# A minibinder against ribosomal protein bL28

The target is bL28, a protein of the large ribosomal subunit of Bacteroides fragilis.

Target sequence: MSKICQITGKKAMIGNNVSHSKRRTKRTFDLNLFNKKFYYVEQDCWISLSLCAAGLRIINKKGLDAALNDAVAKGYCDWKTIKVVG

Starting binder, 68 residues: SAEDRRLKRRYSRRFREVRRRGSIREVEAAIAELDRLPRERPNLGFFVYVQRKLLERALRRLRRRARQ

Modelled complex:
């Protein structure tokens, strides 16, 4: 368990640590995360985000500023962890 | 909010000009102005964080050049 999508909050998990219970949700195991740079027009800078495909679709649908503000408000992303490229 | 977006765009454009063309004193003044902005709203906190990092990078560059 090492990375999350900064827009959706979904985690990319490598293993299953629940040894006693067979009840588990495995959908996060299959999440492919990738890094992508975005021009953030509202701040005139470039940022880098770690995303899944669902996160990218959200950004494409409603825009970077709206998607990021929603993710921060929902607690999926701590804005202090966002990498500012330039 | 639309008001917040307009405010952020205005400040970020001005701060860009200060980073590109400003003196050490002008960059320091911009950082001080930025630090006075309210941070109660999460969107403004992120804005301040980003702009401060950019201004601090410019300040370090200018101070390094002044020592050489």
């Amino acid at each position: 368990m090492s990375k999350i999508c900064q827009i959706t909050g979904k985690k990319a998990m490598i293993g299953n640590n629940v040894s006693h219970s067979k009840r588990r949700t495995k959908r996060t195991f299959d999440l492919n995360l990738f890094n992508k740079k975005f021009y953030y027009v509202e701040q005139d800078c470039w940022i880098s985000l770690s995303l899944c495909a669902a996160g990218l679709r959200i950004i494409n649908k409603k825009g970077l500023d709206a998607a990021l503000n929603d993710a921060v408000a929902k607690g999926y992303c701590d804005w202090k962890t966002i990498k500012v490229v330039g | 909010s639309a008001e917040d977006r307009r405010l952020k765009r205005r400040y970020s454009r001005r701060f860009r000009e200060v980073r590109r063309r400003g003196s050490i004193r002008e960059v320091e003044a911009a950082i001080a102005e930025l630090d006075r902005l309210p941070r109660e709203r999460p969107n403004l906190g992120f804005f301040v964080y980003v702009q401060r990092k950019l201004l601090e990078r410019a300040l370090r560059r200018l101070r390094r050049r002044a020592r050489q």

The site on the target combines a largely polar stretch from Y40 to C45, helical residues including D65, L68 and W79, and the tail from I82 to G86. The binder faces it with helices 1 and 3. All structures here are predicted, and the binding outcomes are computed from them rather than measured. Each mutant is compared with the parent sequence, the best binder so far.

## Helices 1 and 3 and their surroundings

K8→R with V50→E is expected to reduce affinity. In the parent sequence, K8 forms a salt bridge with target D65, and V50 rests against target Q43 and V84. The mutant cannot be placed reliably. Burying a carboxylate is a plausible cost, though the two mutations are not separated.

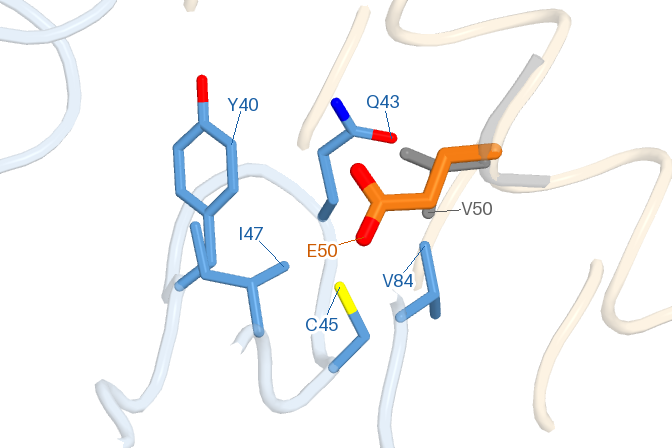
V50→E overlaid on the parent pose, with the old side chain gray, the new one orange, and target residues including Y40, Q43 and V84 blue. Dashes in these pictures mark polar contacts in a single prediction; the text follows the consensus of the predictions, so the two can differ.

R16→H with G45→F also lowers predicted affinity. R16 pairs with target D44, while G45 only grazes target W79. No dependable pose emerges, but histidine, shorter and mostly neutral, would probably replace that salt bridge poorly.

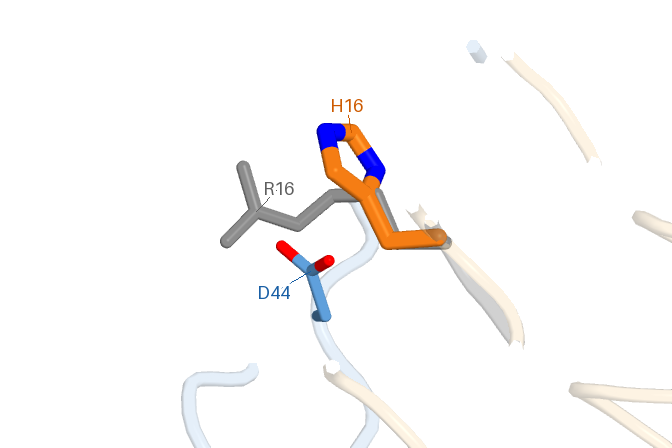
R16→H beside target D44.

Combining N43→G and R57→P is expected to weaken binding. Binder N43 has no steady partner, whereas R57 hydrogen-bonds to the backbone of target V84. The mutant's placement is uncertain; proline cannot donate that bond and may distort helix 3.

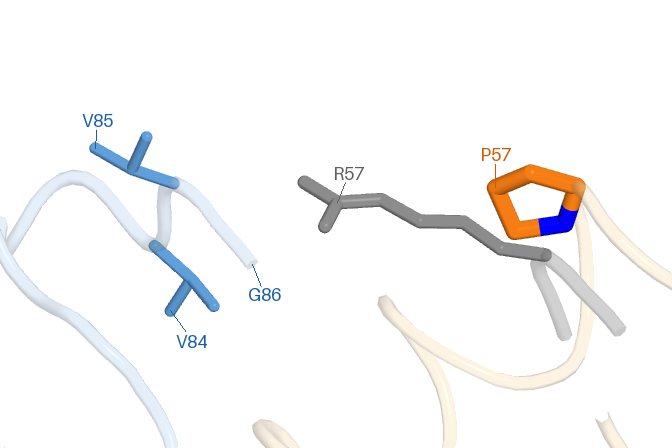
R57→P near target V84, V85 and G86.

R5→K with N43→M leaves expected affinity about the same, and neither is kept. K5 loses the salt bridge to target E42, and M43 finds no lasting contact. The R5 bridge therefore seems dispensable.

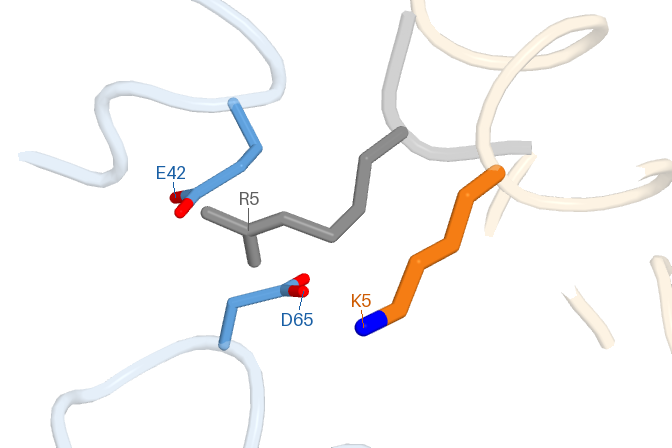
R5→K with target E42 and D65.

Reduced affinity is predicted for S12→R with G45→I. S12 lies against target Q43, and G45 is close to target W79. Either larger side chain might crowd the interface, but the modelled complex is too uncertain to show this.

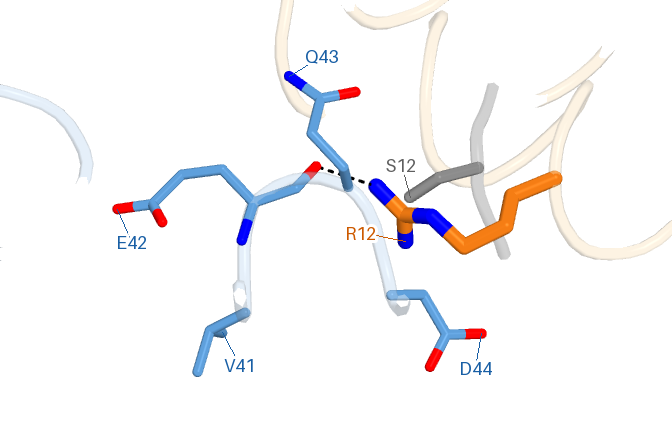
S12→R beside target V41 to D44.

Y49→F with R67→A makes no appreciable difference to predicted affinity, so the parent sequence stays. F49 still lies against target W79 and K80 but lacks the hydrogen bond to the K80 backbone, suggesting that the ring matters more than the hydroxyl. Binder position 67 remains unengaged, while K53 gains contact with target V84.

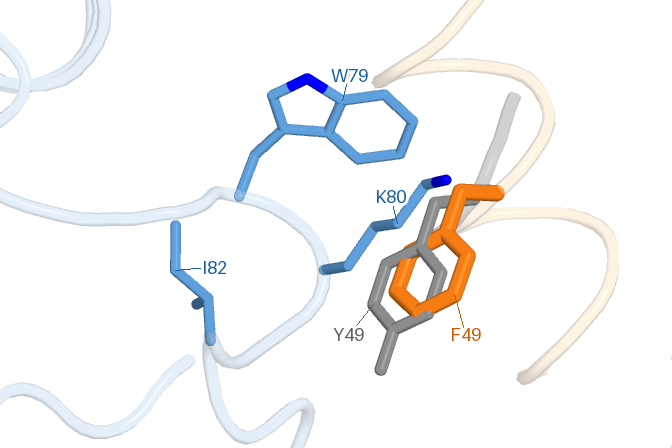
Y49→F with target W79, K80 and I82.

Together, R5→Y, K8→F and S12→E are expected to reduce affinity. They remove the charges that paired with target E42 and D65 and introduce an acid beside target Q43. Poorer charge matching with this acidic patch is a reasonable inference, although no reliable pose supports it.

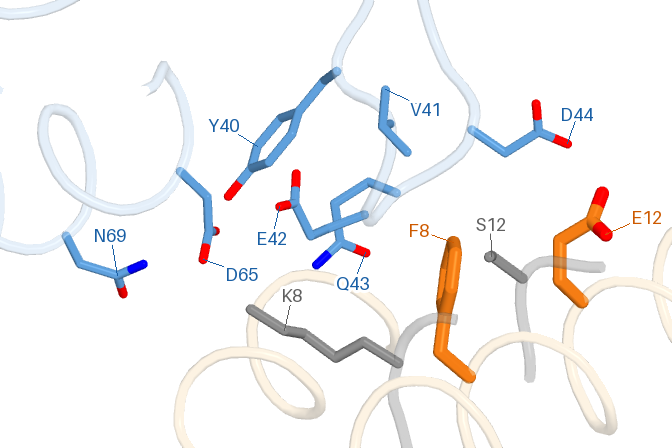
K8→F and S12→E near target E42, Q43, D44 and D65.

Q51→S with K53→E is expected to enhance affinity greatly. Q51 bonded to the backbone of target Q43; S51 bonds to its side chain. E53 lies against target V84, where K53 had no steady contact. Helix 1 adjusts too: R16 trades its salt bridge with target D44 for contacts with target E42 and Q43. The smaller serine may allow a closer fit, but neither mutation is tested alone. Both enter the parent sequence.

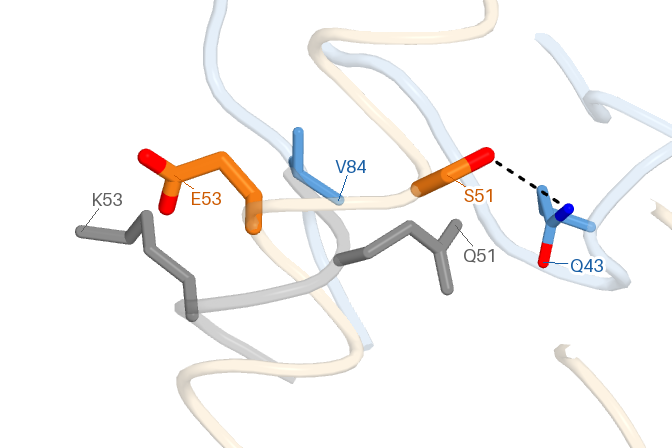
Q51→S and K53→E with target Q43 and V84.

## The hydrophobic face of helix 3 and its neighbors

R19→H, F47→L and L54→K sharply reduce predicted affinity. In the new parent, R19 hydrogen-bonds to target Q43, F47 covers target Y40, E42 and Q43, and L54 meets target Q43, C45 and V84. The mutant has no trustworthy pose, and disturbing any of these could be responsible.

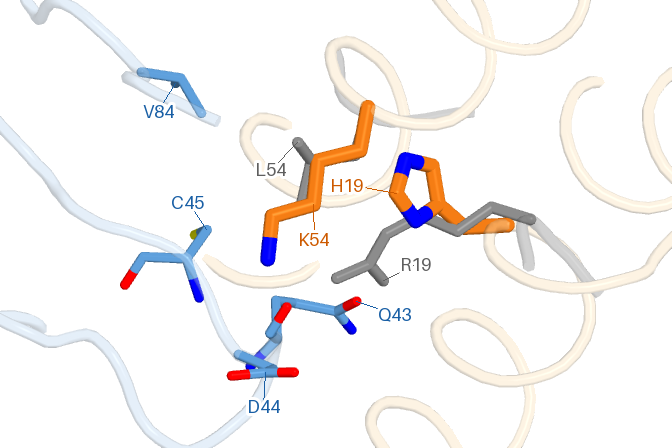
L54→K and R19→H overlaid on the parent pose, near target Q43, C45 and V84.

A large loss of affinity is also expected from R19→W with F46→Y. F46 occupies a mostly hydrophobic pocket lined by target Y40, I47, L64, D65, L68 and W79. The mutant's placement is unresolved. A buried hydroxyl may be costly, and tryptophan is unlikely to reproduce the bonds from R19 to target Q43.

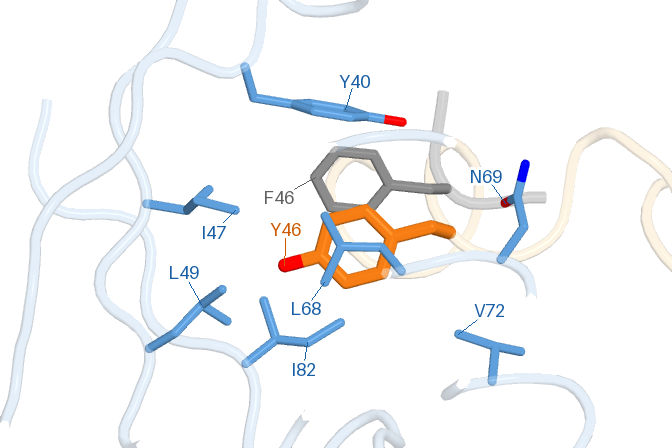
F46→Y among target Y40, I47, L68 and N69.

K8→Y, G45→Y and F46→V are expected to reduce affinity greatly. Y8 touches target E42 but loses the salt bridges to it and to D65. V46 gives up target I47, L64 and W79, among other contacts, while reaching V72 and I82. Binder Y45 now rests on target V72 and W79, apparently without making up the losses.

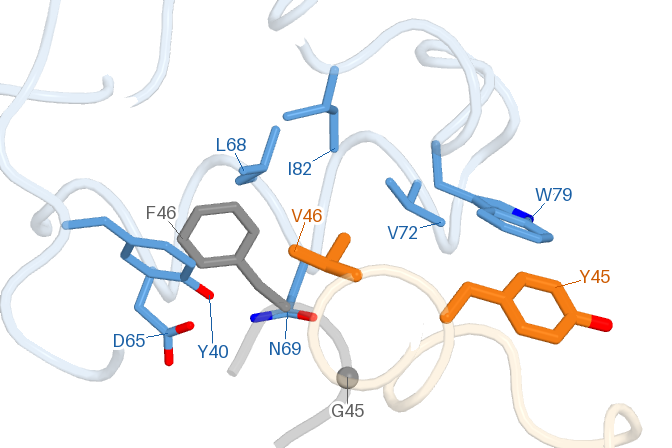
F46→V and G45→Y with target Y40, L68, V72 and W79.

With S51→F and L54→K, predicted affinity falls steeply. No pose is dependable, but phenylalanine cannot keep serine's bond to target Q43, and lysine brings charge beside target C45 and V84. Both mutants carrying L54→K fare badly, which suggests a nonpolar preference there without isolating it.

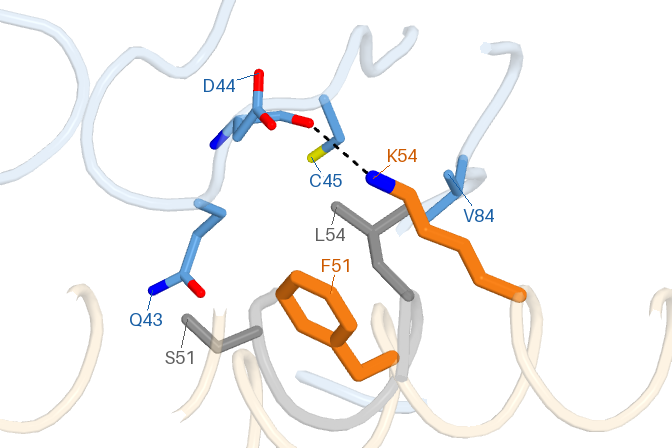
L54→K and S51→F near target Q43, C45 and V84.

F15→M with F46→V is expected to reduce affinity. Binder position 15 only brushes target Q43 in either form. V46 keeps its backbone bond to target N69 but no longer reaches target I47, L64 or D65. As in the earlier valine mutant, the pocket is probably underfilled.

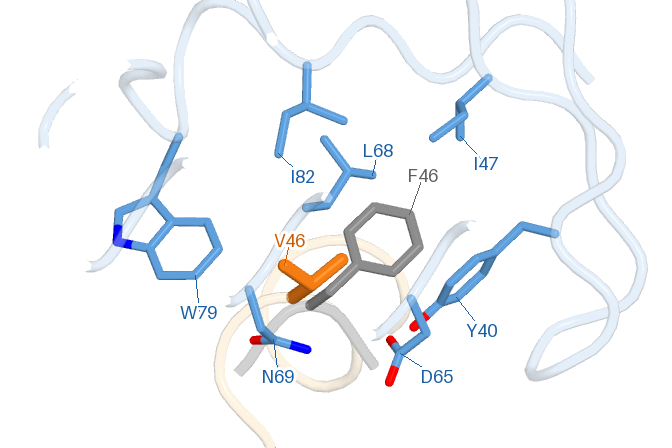
F46→V among target Y40, I47, L68 and W79.

## Around target Q43 and N69

Y11→K, S12→G and L55→A are expected to enhance affinity, and all are carried forward. S12 touched target E42; G12 instead hydrogen-bonds through its backbone to target Q43. Binder K8 and S51 gain packing against target D65 and Q43, respectively. Removing the side chain may let helix 1 approach more closely, although positions 11 and 55, without steady contacts, could contribute indirectly.

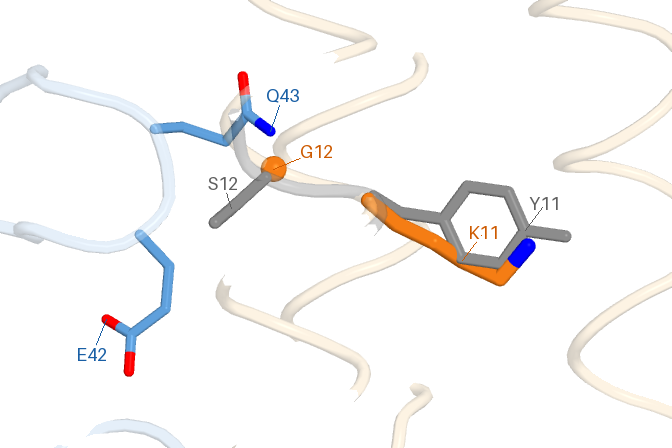
S12→G and Y11→K with target E42 and Q43.

E26→D, I31→L and S51→N bring a large drop in expected affinity. Neither helix 2 position engages the target, and N51 retains serine's contacts with target Q43. Elsewhere, binder K8, F46 and F47 lose packing against target E42, I82 and Y40, respectively. The binder may shift, but contacts at the mutated positions do not explain the drop.

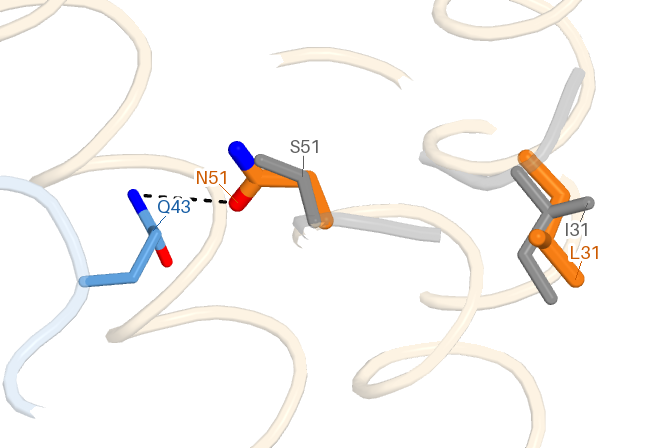
S51→N and I31→L, shown with target Q43.

R19→Y with V50→S is predicted to reduce affinity strongly. Y19 loses the hydrogen bonds to target Q43. V50 nestled among target Y40, Q43, I47 and V84, a surface that serine hardly reaches. Both lost polar bonding and lost hydrophobic burial probably count.

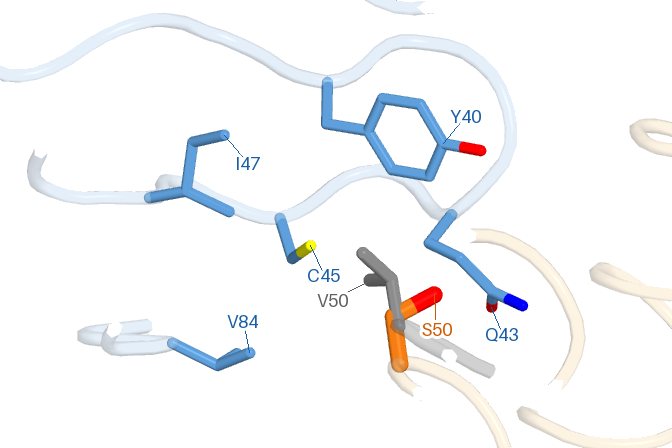
V50→S among target Y40, Q43, I47 and V84.

Enhanced affinity is expected from P38→A with N43→S, and both join the parent sequence. Binder position 38 has no steady contact, and S43 keeps the backbone bond to target N69 that N43 makes in the parent. The contacts leave the gain unexplained; alanine may simply suit helix 2 better than proline.

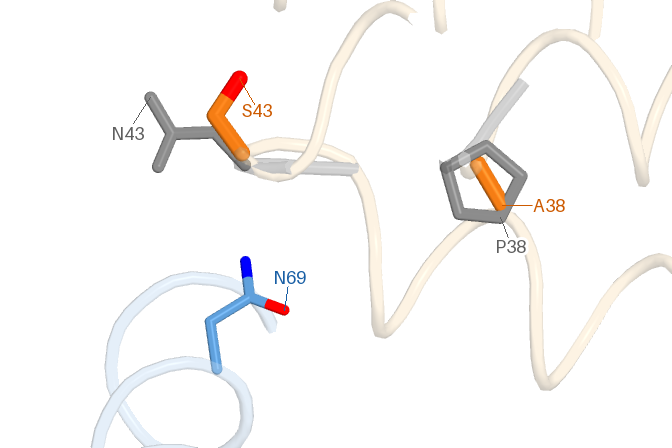
N43→S and P38→A, shown with target N69.

P42→L with F47→D is expected to reduce affinity greatly. L42 loses proline's slight contact with target N69. D47 hydrogen-bonds to target Y40 and Q43 but no longer lies against target E42. The new bonds may not repay exchanging an aromatic ring for a charge near an acidic patch.

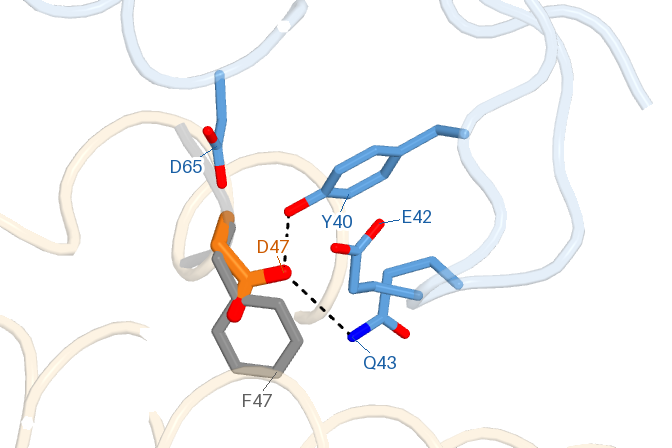
F47→D with target Y40, E42, Q43 and D65.

## The whole interface

The best design carries Y11→K, S12→G, P38→A, N43→S, Q51→S, K53→E and L55→A. Its interface is confidently modelled, and its expected affinity is far above that of the starting binder.

Final sequence: SAEDRRLKRRKGRRFREVRRRGSIREVEAAIAELDRLARERPSLGFFVYVSRELAERALRRLRRRARQ

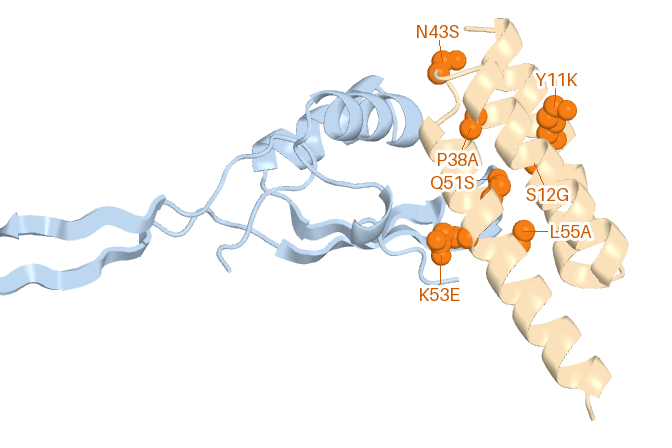
The final complex, with the target pale blue, the binder pale orange, and side chains that differ from the start as orange spheres.

The predictions favor a hydrophobic face on binder helix 3: phenylalanine at 46 in the pocket by target L68 and W79, aromatic rings at 47 and 49, and aliphatic side chains at 50 and 54 against target V84. Alongside them, binder E53 touches that valine and R57 bonds to its backbone.

Around target Q43, they favor small binder residues, G12 and S51, together with the long hydrogen-bond donor R19. Positive charges complement the nearby acids, with binder K8 pairing with target E42 and D65, and binder R20 with target D44.

Because mutations come in groups, these individual preferences remain inferences. With that caution, the predictions argue against shrinking or hydroxylating binder F46, putting polar or charged side chains at 47, 50 or 54, adding bulk at 12, 45 or 51, replacing K8, R16 or R19, and placing proline at 57.